# Editing a minibinder against a bacterial HEPN domain-containing protein

Our target was a bacterial HEPN domain-containing protein: MPDIDAARLFLTAGQRDLQALGNMLDAQAFPLEIFGFHAQQAVEKCLKSRLALAGREIPRSHNIRHLIVLLEEAGITADNLWDLVSLTAFAVQFRYESFEALDDDLDRPALFARIQGLVASCEGLLGE

Our starting binder: SEDKKKKELIEIIYEFAEKIAEKILEKLDFEDEELLEELANVFAFKIAKYFGLDEIYKMTPEEFKKLLEKNEKELFKKLYDIAVKFVKKKKKQ

Here is the predicted structure of the unmutated complex.
């Protein structure tokens, strides 16, 4: 049974993370670990929103690869999402305060646009 | 399809990252399934950056596996220091 209320709650959270990303495009103004963290959070929330719409249990995982596999098990084609799996590293980095482990090498505008597209896809599914 | 090929290449990165994380944690005599998964995610990011994702996507899976094998020793050395730091922080928790 689709859980539309949960899907909307997750989408709203993802939209907040996307809004933050749009204000953090200046690498001199915002450290990579903050931008990367919110990028990971935005994607995580969108995938959880999609799982809720599929009537699936929502794990407490930050692992984007795990969430994509769950979507595939639910019969949702997700081959186009695998480029986002690497963002999980930012959630791990943030937890371990090991900020030097990941270099400042993100194309922030490109990633923002990619995540904006993902959020828009979720909005479409919820009739927004 | 292009998405399917990219997915396969990314899966190869994660398999290699997990293998390296397992070997390093075994060498450090530190057993922690959660840390293993966390390290594999960080390692996969570093491996993708080391070669460049655009360059990886130009390869066949077979070519990329061969490239990883050729660079395993160097990558192990680079990733080992990261694992040591994470183990130290995990022990403080």
């Amino acid at each position: 049974m689709p859980d539309i209320d949960a899907a909307r709650l997750f989408l709203t959270a993802g939209q907040r993370d996307l809004q933050a990303l749009g204000n953090m495009l200046d690498a001199q103004a915002f450290p990579l670990e903050i931008f990367g963290f919110h990028a990971q959070q935005a994607v995580e929330k969108c995938l959880k929103s999609r799982l809720a719409l599929a009537g699936r249990e929502i794990p407490r995982s930050h692992n984007i690869r795990h969430l994509i596999v769950l979507l595939e098990e639910a019969g949702i084609t997700a081959d186009n999402l695998w480029d986002l799996v690497s963002l999980t590293a930012f959630a791990v980095q943030f937890r371990y305060e090991s900020f030097e482990a990941l270099d400042d090498d993100l194309d922030r505008p490109a990633l923002f646009a990619r995540i904006q597209g993902l959020v828009a896809s979720c909005e479409g599914l919820l009739g927004e | 399809s292009e998405d399917k090929k990219k997915k396969e290449l990314i899966e190869i990165i994660y398999e290699f990252a997990e293998k390296i994380a397992e070997k390093i944690l075994e060498k450090l005599d530190f057993e922690d399934e959660e840390l293993l998964e966390e390290l594999a995610n960080v390692f996969a990011f570093k491996i993708a950056k080391y070669f460049g994702l655009d360059e990886i996507y130009k390869m066949t899976p077979e070519e990329f596996k061969k490239l990883l094998e050729k660079n395993e020793k160097e990558l192990f050395k680079k990733l080992y220091d990261i694992a040591v730091k994470f183990v130290k922080k995990k022990k403080k928790q």

Every structure and binding outcome here came from computation rather than experiment.

## Asn41Phe

Here's my read on Asn41Phe: probably a loss in predicted affinity against the starting design, our first parent. On binder helix 2, Asn41 had rested against target Thr88, and the larger ring also reached target Asn63, Arg65 and Val85. Those added contacts didn't explain the loss, and the parent stayed.

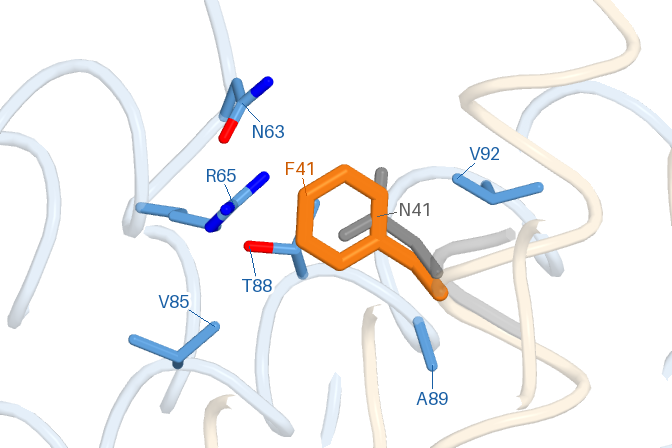
Asn41Phe near target Asn63, Arg65, Val85 and Thr88, with the old side chain gray, the new one orange and target residues blue. Only one of the repeated predictions is pictured each time, with dashes for its possible hydrogen bonds; the text follows the consensus of the predictions, so the two can differ.

## Glu31Asp and Asn41Phe

As a variant of the parent, Glu31Asp with Asn41Phe was a weaker predicted binder. Neither acid at binder loop position 31 held a target contact, while Phe41 met target Asn63, Arg65 and Thr88. Again, broader contact brought no benefit, and both edits were dropped.

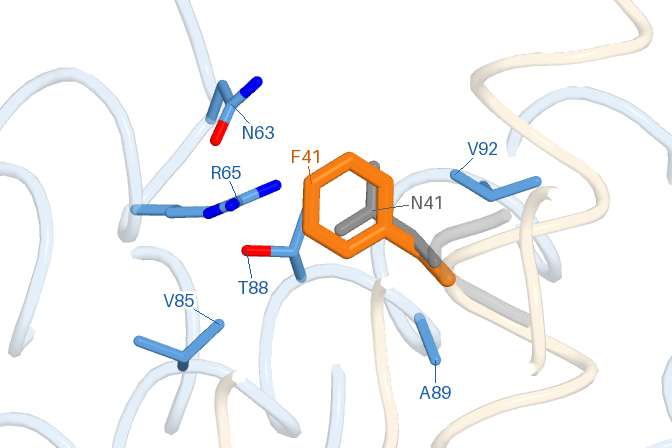
Asn41Phe beside target Asn63, Arg65 and Thr88.

## Lys4Tyr, Lys7Leu, Glu11Asp and Phe86Asn

Relative to the parent, Lys4Tyr, Lys7Leu, Glu11Asp and Phe86Asn were predicted to strongly disfavor complex formation. No reliable bound structure emerged. On the parent's helix 1, Lys4 had grazed target Asp79, Lys7 had formed salt bridges with target Glu72 and Asp79, and both Lys7 and Glu11 had leaned on target Trp82. Phe86, on helix 4, had covered target Val92, Tyr96 and Ser98. Losing the charge or the ring could have hurt, but neither was tested alone.

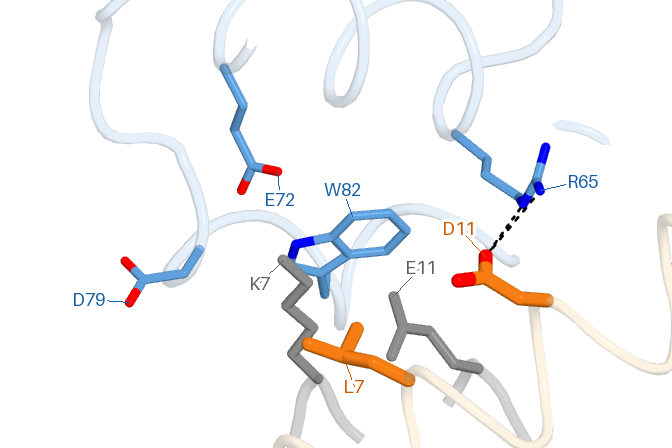
Lys7Leu and Glu11Asp near target Glu72, Asp79 and Trp82.

## Leu35Trp, Asn41Ser, Tyr57Arg and Lys90Leu

Our calculations indicated that Leu35Trp, Asn41Ser, Tyr57Arg and Lys90Leu strongly disfavored complex formation. The binder couldn't be placed with confidence. Its Leu35 and Lys90 had both touched target Tyr96, Asn41 had met target Thr88, and Tyr57, on helix 3, had lacked a steady partner. Perhaps bulky tryptophan disturbed the fit around Tyr96, though any of the four could have contributed.

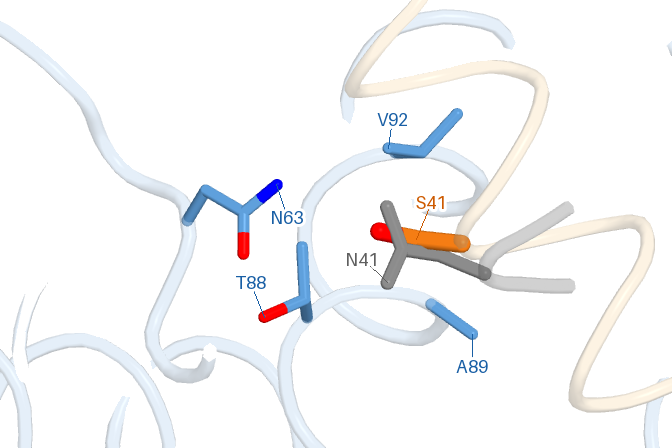
Asn41Ser near target Asn63 and Thr88.

## Lys7Tyr and Glu34Arg

The modelled interaction made by the Lys7Tyr and Glu34Arg variant lost much of the parent's strength. Its bound arrangement was uncertain. Binder Lys7 had paired with target Glu72 and Asp79, and Glu34, on helix 2, with target Arg95. One edit removed a complementary charge and the other reversed one, plausibly explaining the loss. The starting design remained the parent.

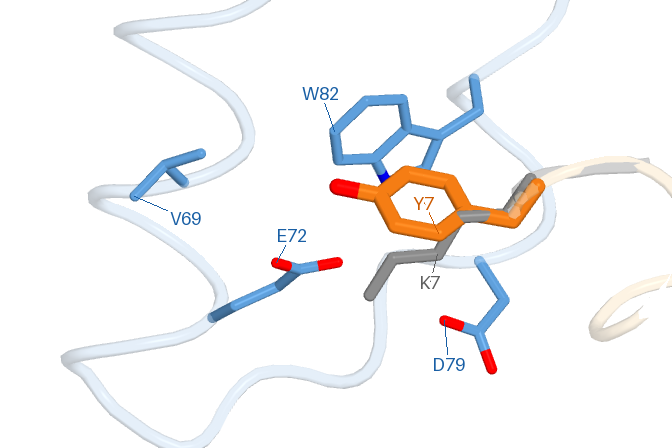
Lys7Tyr, laid onto the parent's pose, near target Glu72, Asp79 and Trp82.

## Leu35Phe and Lys49Met

Relative to the parent, Leu35Phe with Lys49Met was predicted to bind better. On binder helix 2, Phe35 kept leucine's contact with target Tyr96, now pairing two aromatic side chains. Met49 gave up lysine's salt bridge to target Asp103 and lay against Asp104. Elsewhere, binder Glu38, Val42 and Phe45 gained packing, while Glu37 and Lys85 lost polar contacts. Better packing may have outweighed those losses. Both edits were carried forward.

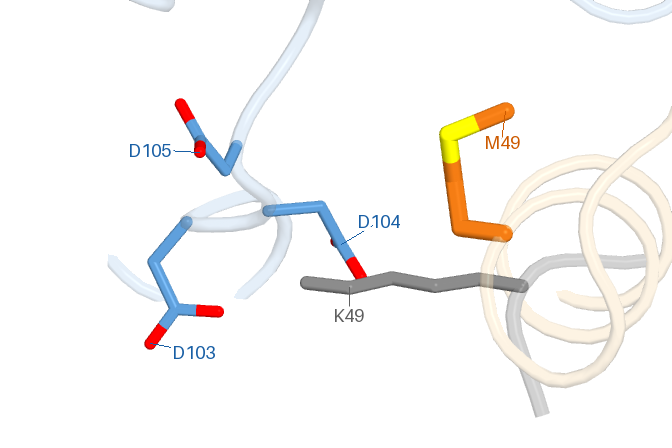
Lys49Met near target Asp103, Asp104 and Asp105.

## Val42Ala

My read on Val42Ala: a large loss in predicted affinity. Val42, on binder helix 2, had nestled against target Ala89 and Val92, and with alanine no dependable complex appeared. Since this edit came alone, valine's two extra methyl groups likely filled an important hydrophobic space.

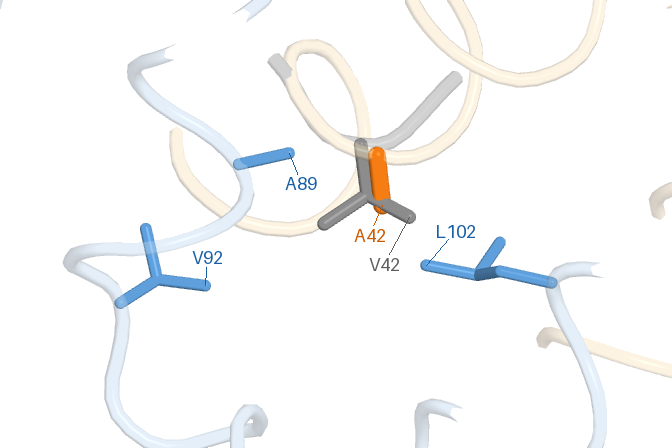
Val42Ala near target Ala89, Val92 and Leu102.

## Val42Arg, Leu53Phe, Ile82Val and Phe86Leu

The variant with Val42Arg, Leu53Phe, Ile82Val and Phe86Leu was a far weaker predicted binder than the parent. It found no convincing position on the target. Binder Leu53 and Ile82 had only brushed the surface, whereas Phe86 had spanned target Val92, Gln93, Tyr96, Ser98 and Ala101. My suspects were the missing ring and a long, charged arginine in valine's nonpolar site. The parent stayed.

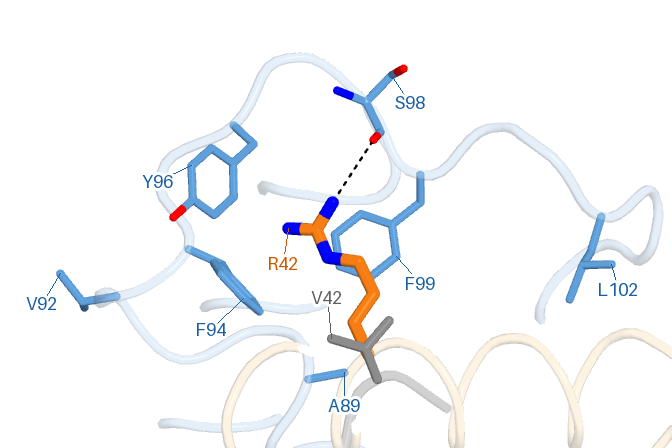
Val42Arg among target Ala89, Val92, Tyr96 and Leu102.

## Ala44Leu

Relative to the parent, Ala44Leu seemed to favor complex formation in the calculations. Alanine, on binder helix 2, had scarcely reached target Ser86; leucine settled against both Val85 and Ser86. Binder Tyr14 lost its packing and backbone hydrogen bond to target Val85, but leucine's nonpolar bulk apparently more than compensated. Leu44 joined the parent.

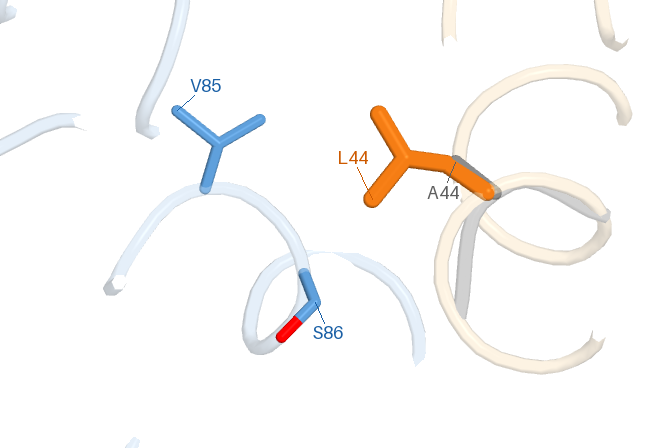
Ala44Leu beside target Val85 and Ser86.

## Lys6Asn, Asn41Phe, Ala48Ile and Leu75Phe

Our calculations indicated that Lys6Asn, Asn41Phe, Ala48Ile and Leu75Phe together favored complex formation. Binder positions 6 and 75 held no lasting target contact before or after, and Ile48 just reached target Ser86. Phe41 extended from target Thr88 to Asn63, Arg65 and Val85, as it had when it lost on its own. Perhaps Leu44 or Ile48, along the same helical face, now supported the ring, but no variant isolated that. All four edits went forward.

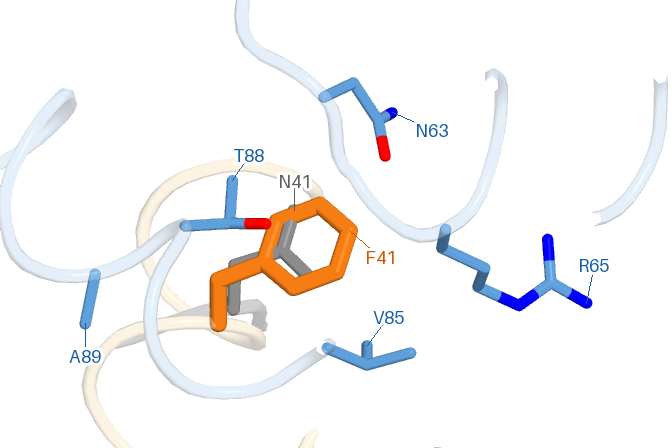
Asn41Phe with target Asn63, Arg65, Val85 and Thr88.

## Gln93Lys

The modelled interaction made by the Gln93Lys variant kept roughly the parent's strength. At the binder's C-terminus, either residue hydrogen-bonded to the backbone of target Arg95 and touched Tyr96, so the added charge apparently mattered little. Glutamine stayed.

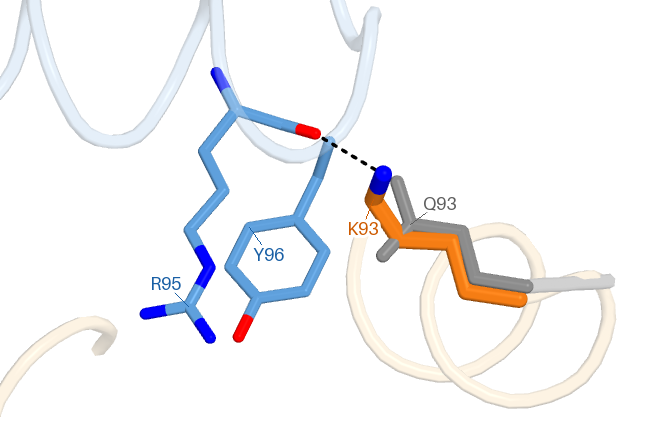
Binder Gln93Lys beside target Arg95 and Tyr96.

## Tyr14Asp and Phe45Tyr

Relative to the parent, Tyr14Asp with Phe45Tyr was expected to bind about the same. On binder helix 1, Asp14 traded packing against target Arg65 for a salt bridge, and binder Glu37 also paired with that arginine. On helix 2, Tyr45 retained phenylalanine's contacts with target Ser86, Ala89, Phe90, Leu102 and Asp104. It looked like an even exchange, and neither edit was kept.

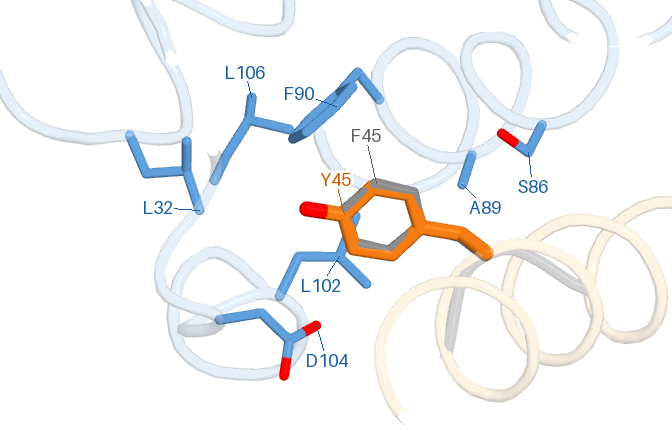
Phe45Tyr among target Ser86, Ala89, Phe90, Leu102 and Asp104.

## Lys85Ala

Here's my read on Lys85Ala: probably no real difference in predicted affinity. On binder helix 4, lysine and alanine alike only skimmed target Ser98, so there was presumably little to lose.

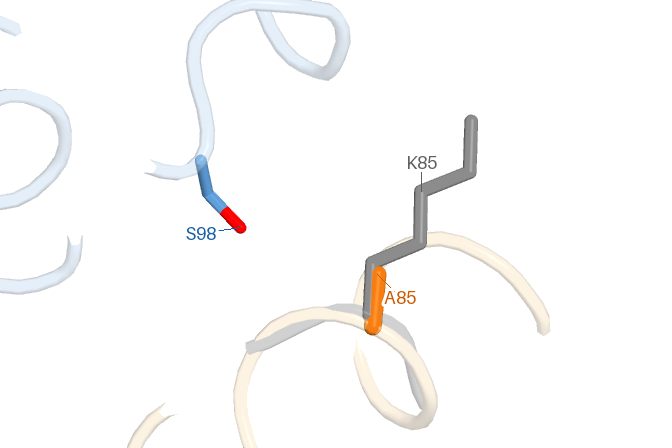
Lys85Ala near target Ser98.

## Lys85Leu

As a variant of the parent, Lys85Leu was predicted to be about equally effective. Leucine lay against target Ser98, Glu100 and Ala101, more than lysine had managed, but this largely polar patch may have offered a hydrophobic side chain little reward. Lys85 stayed.

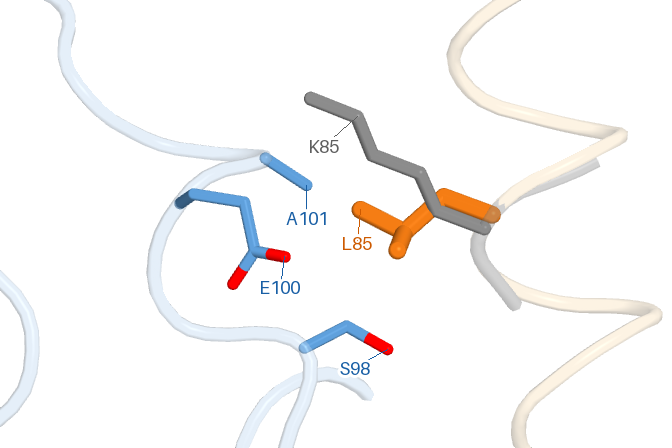
Lys85Leu near target Ser98, Glu100 and Ala101.

## Glu11Gly, Glu37Lys, Phe41Asp and Tyr57Gln

Relative to the parent, Glu11Gly, Glu37Lys, Phe41Asp and Tyr57Gln seemed to disfavor the modelled complex. Gly11 lost contact with target Trp82, Lys37 lost the hydrogen bond to target Asn63, and Gln57 lost a faint touch on target Asp83. Asp41 hydrogen-bonded to target Asn63 and kept Thr88, but let go of Arg65 and Val85. Binder Lys7 also lost its bridge to target Asp79. These losses probably added up, and the edits were discarded.

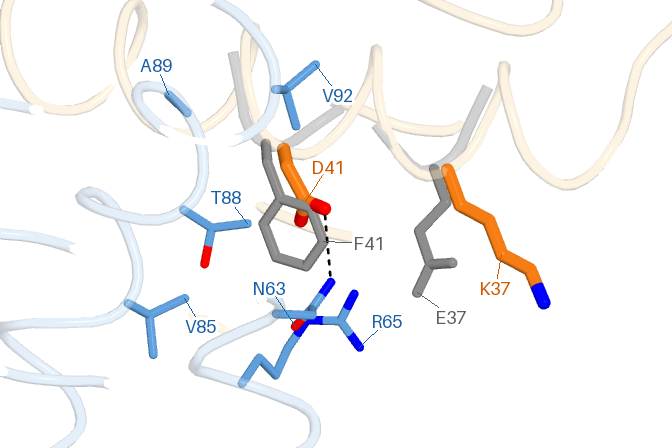
Phe41Asp and Glu37Lys near target Asn63, Arg65, Val85 and Thr88.

## Glu38Lys, Val42Ala, Ile82Leu and Lys89Glu

Our calculations indicated that Glu38Lys, Val42Ala, Ile82Leu and Lys89Glu strongly disfavored complex formation. On binder helix 2, Lys38 lost glutamate's salt bridge to target Arg95 and hydrogen bond to Tyr96, while Ala42 fell short of target Val92. On helix 4, Leu82 gained packing against target Ala101 and Leu102, but Glu89 left target Tyr96 for Arg95, close to the like-charged Glu97. Binder Glu34 and Phe35 lost their partners too. Val42Ala had been damaging alone, and the charge reversals may have compounded that. None was kept.

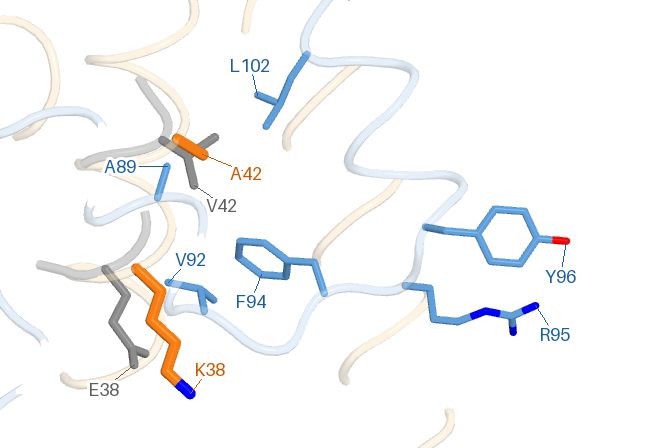
Glu38Lys and Val42Ala near target Val92, Arg95 and Tyr96.

## What this target wants from a binder

The best design carried Lys6Asn, Leu35Phe, Asn41Phe, Ala44Leu, Ala48Ile, Lys49Met and Leu75Phe. It was predicted to bind far better than the start, with a confidently modelled interface.

Its sequence: SEDKKNKELIEIIYEFAEKIAEKILEKLDFEDEEFLEELAFVFLFKIIMYFGLDEIYKMTPEEFKKLLEKNEKEFFKKLYDIAVKFVKKKKKQ

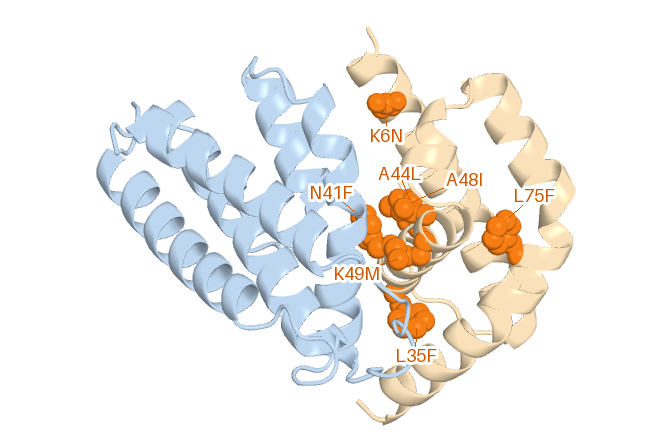
The final complex, target pale blue and binder pale orange, with side chains that differ from the start as orange spheres.

The predictions favored a hydrophobic face on binder helix 2. The clearest evidence was for Val42 against target Val92, and Leu44 against target Val85 and Ser86. Either tested ring appeared acceptable at position 45. Phe35 and Met49 succeeded as a pair, and Phe41 only alongside other edits in a later parent.

Around that face, the favored designs kept complementary charges: binder Lys7 toward target Glu72 and Asp79, and binder Glu34 and Glu38 toward target Arg95. They also kept binder Phe86 over target Val92 and Tyr96, while binder positions 85 and 93 tolerated the substitutions tried.

The predictions argued against shrinking Val42 and, less directly because those edits came in groups, against charging position 42, removing the ring at 86, or disrupting those salt bridges.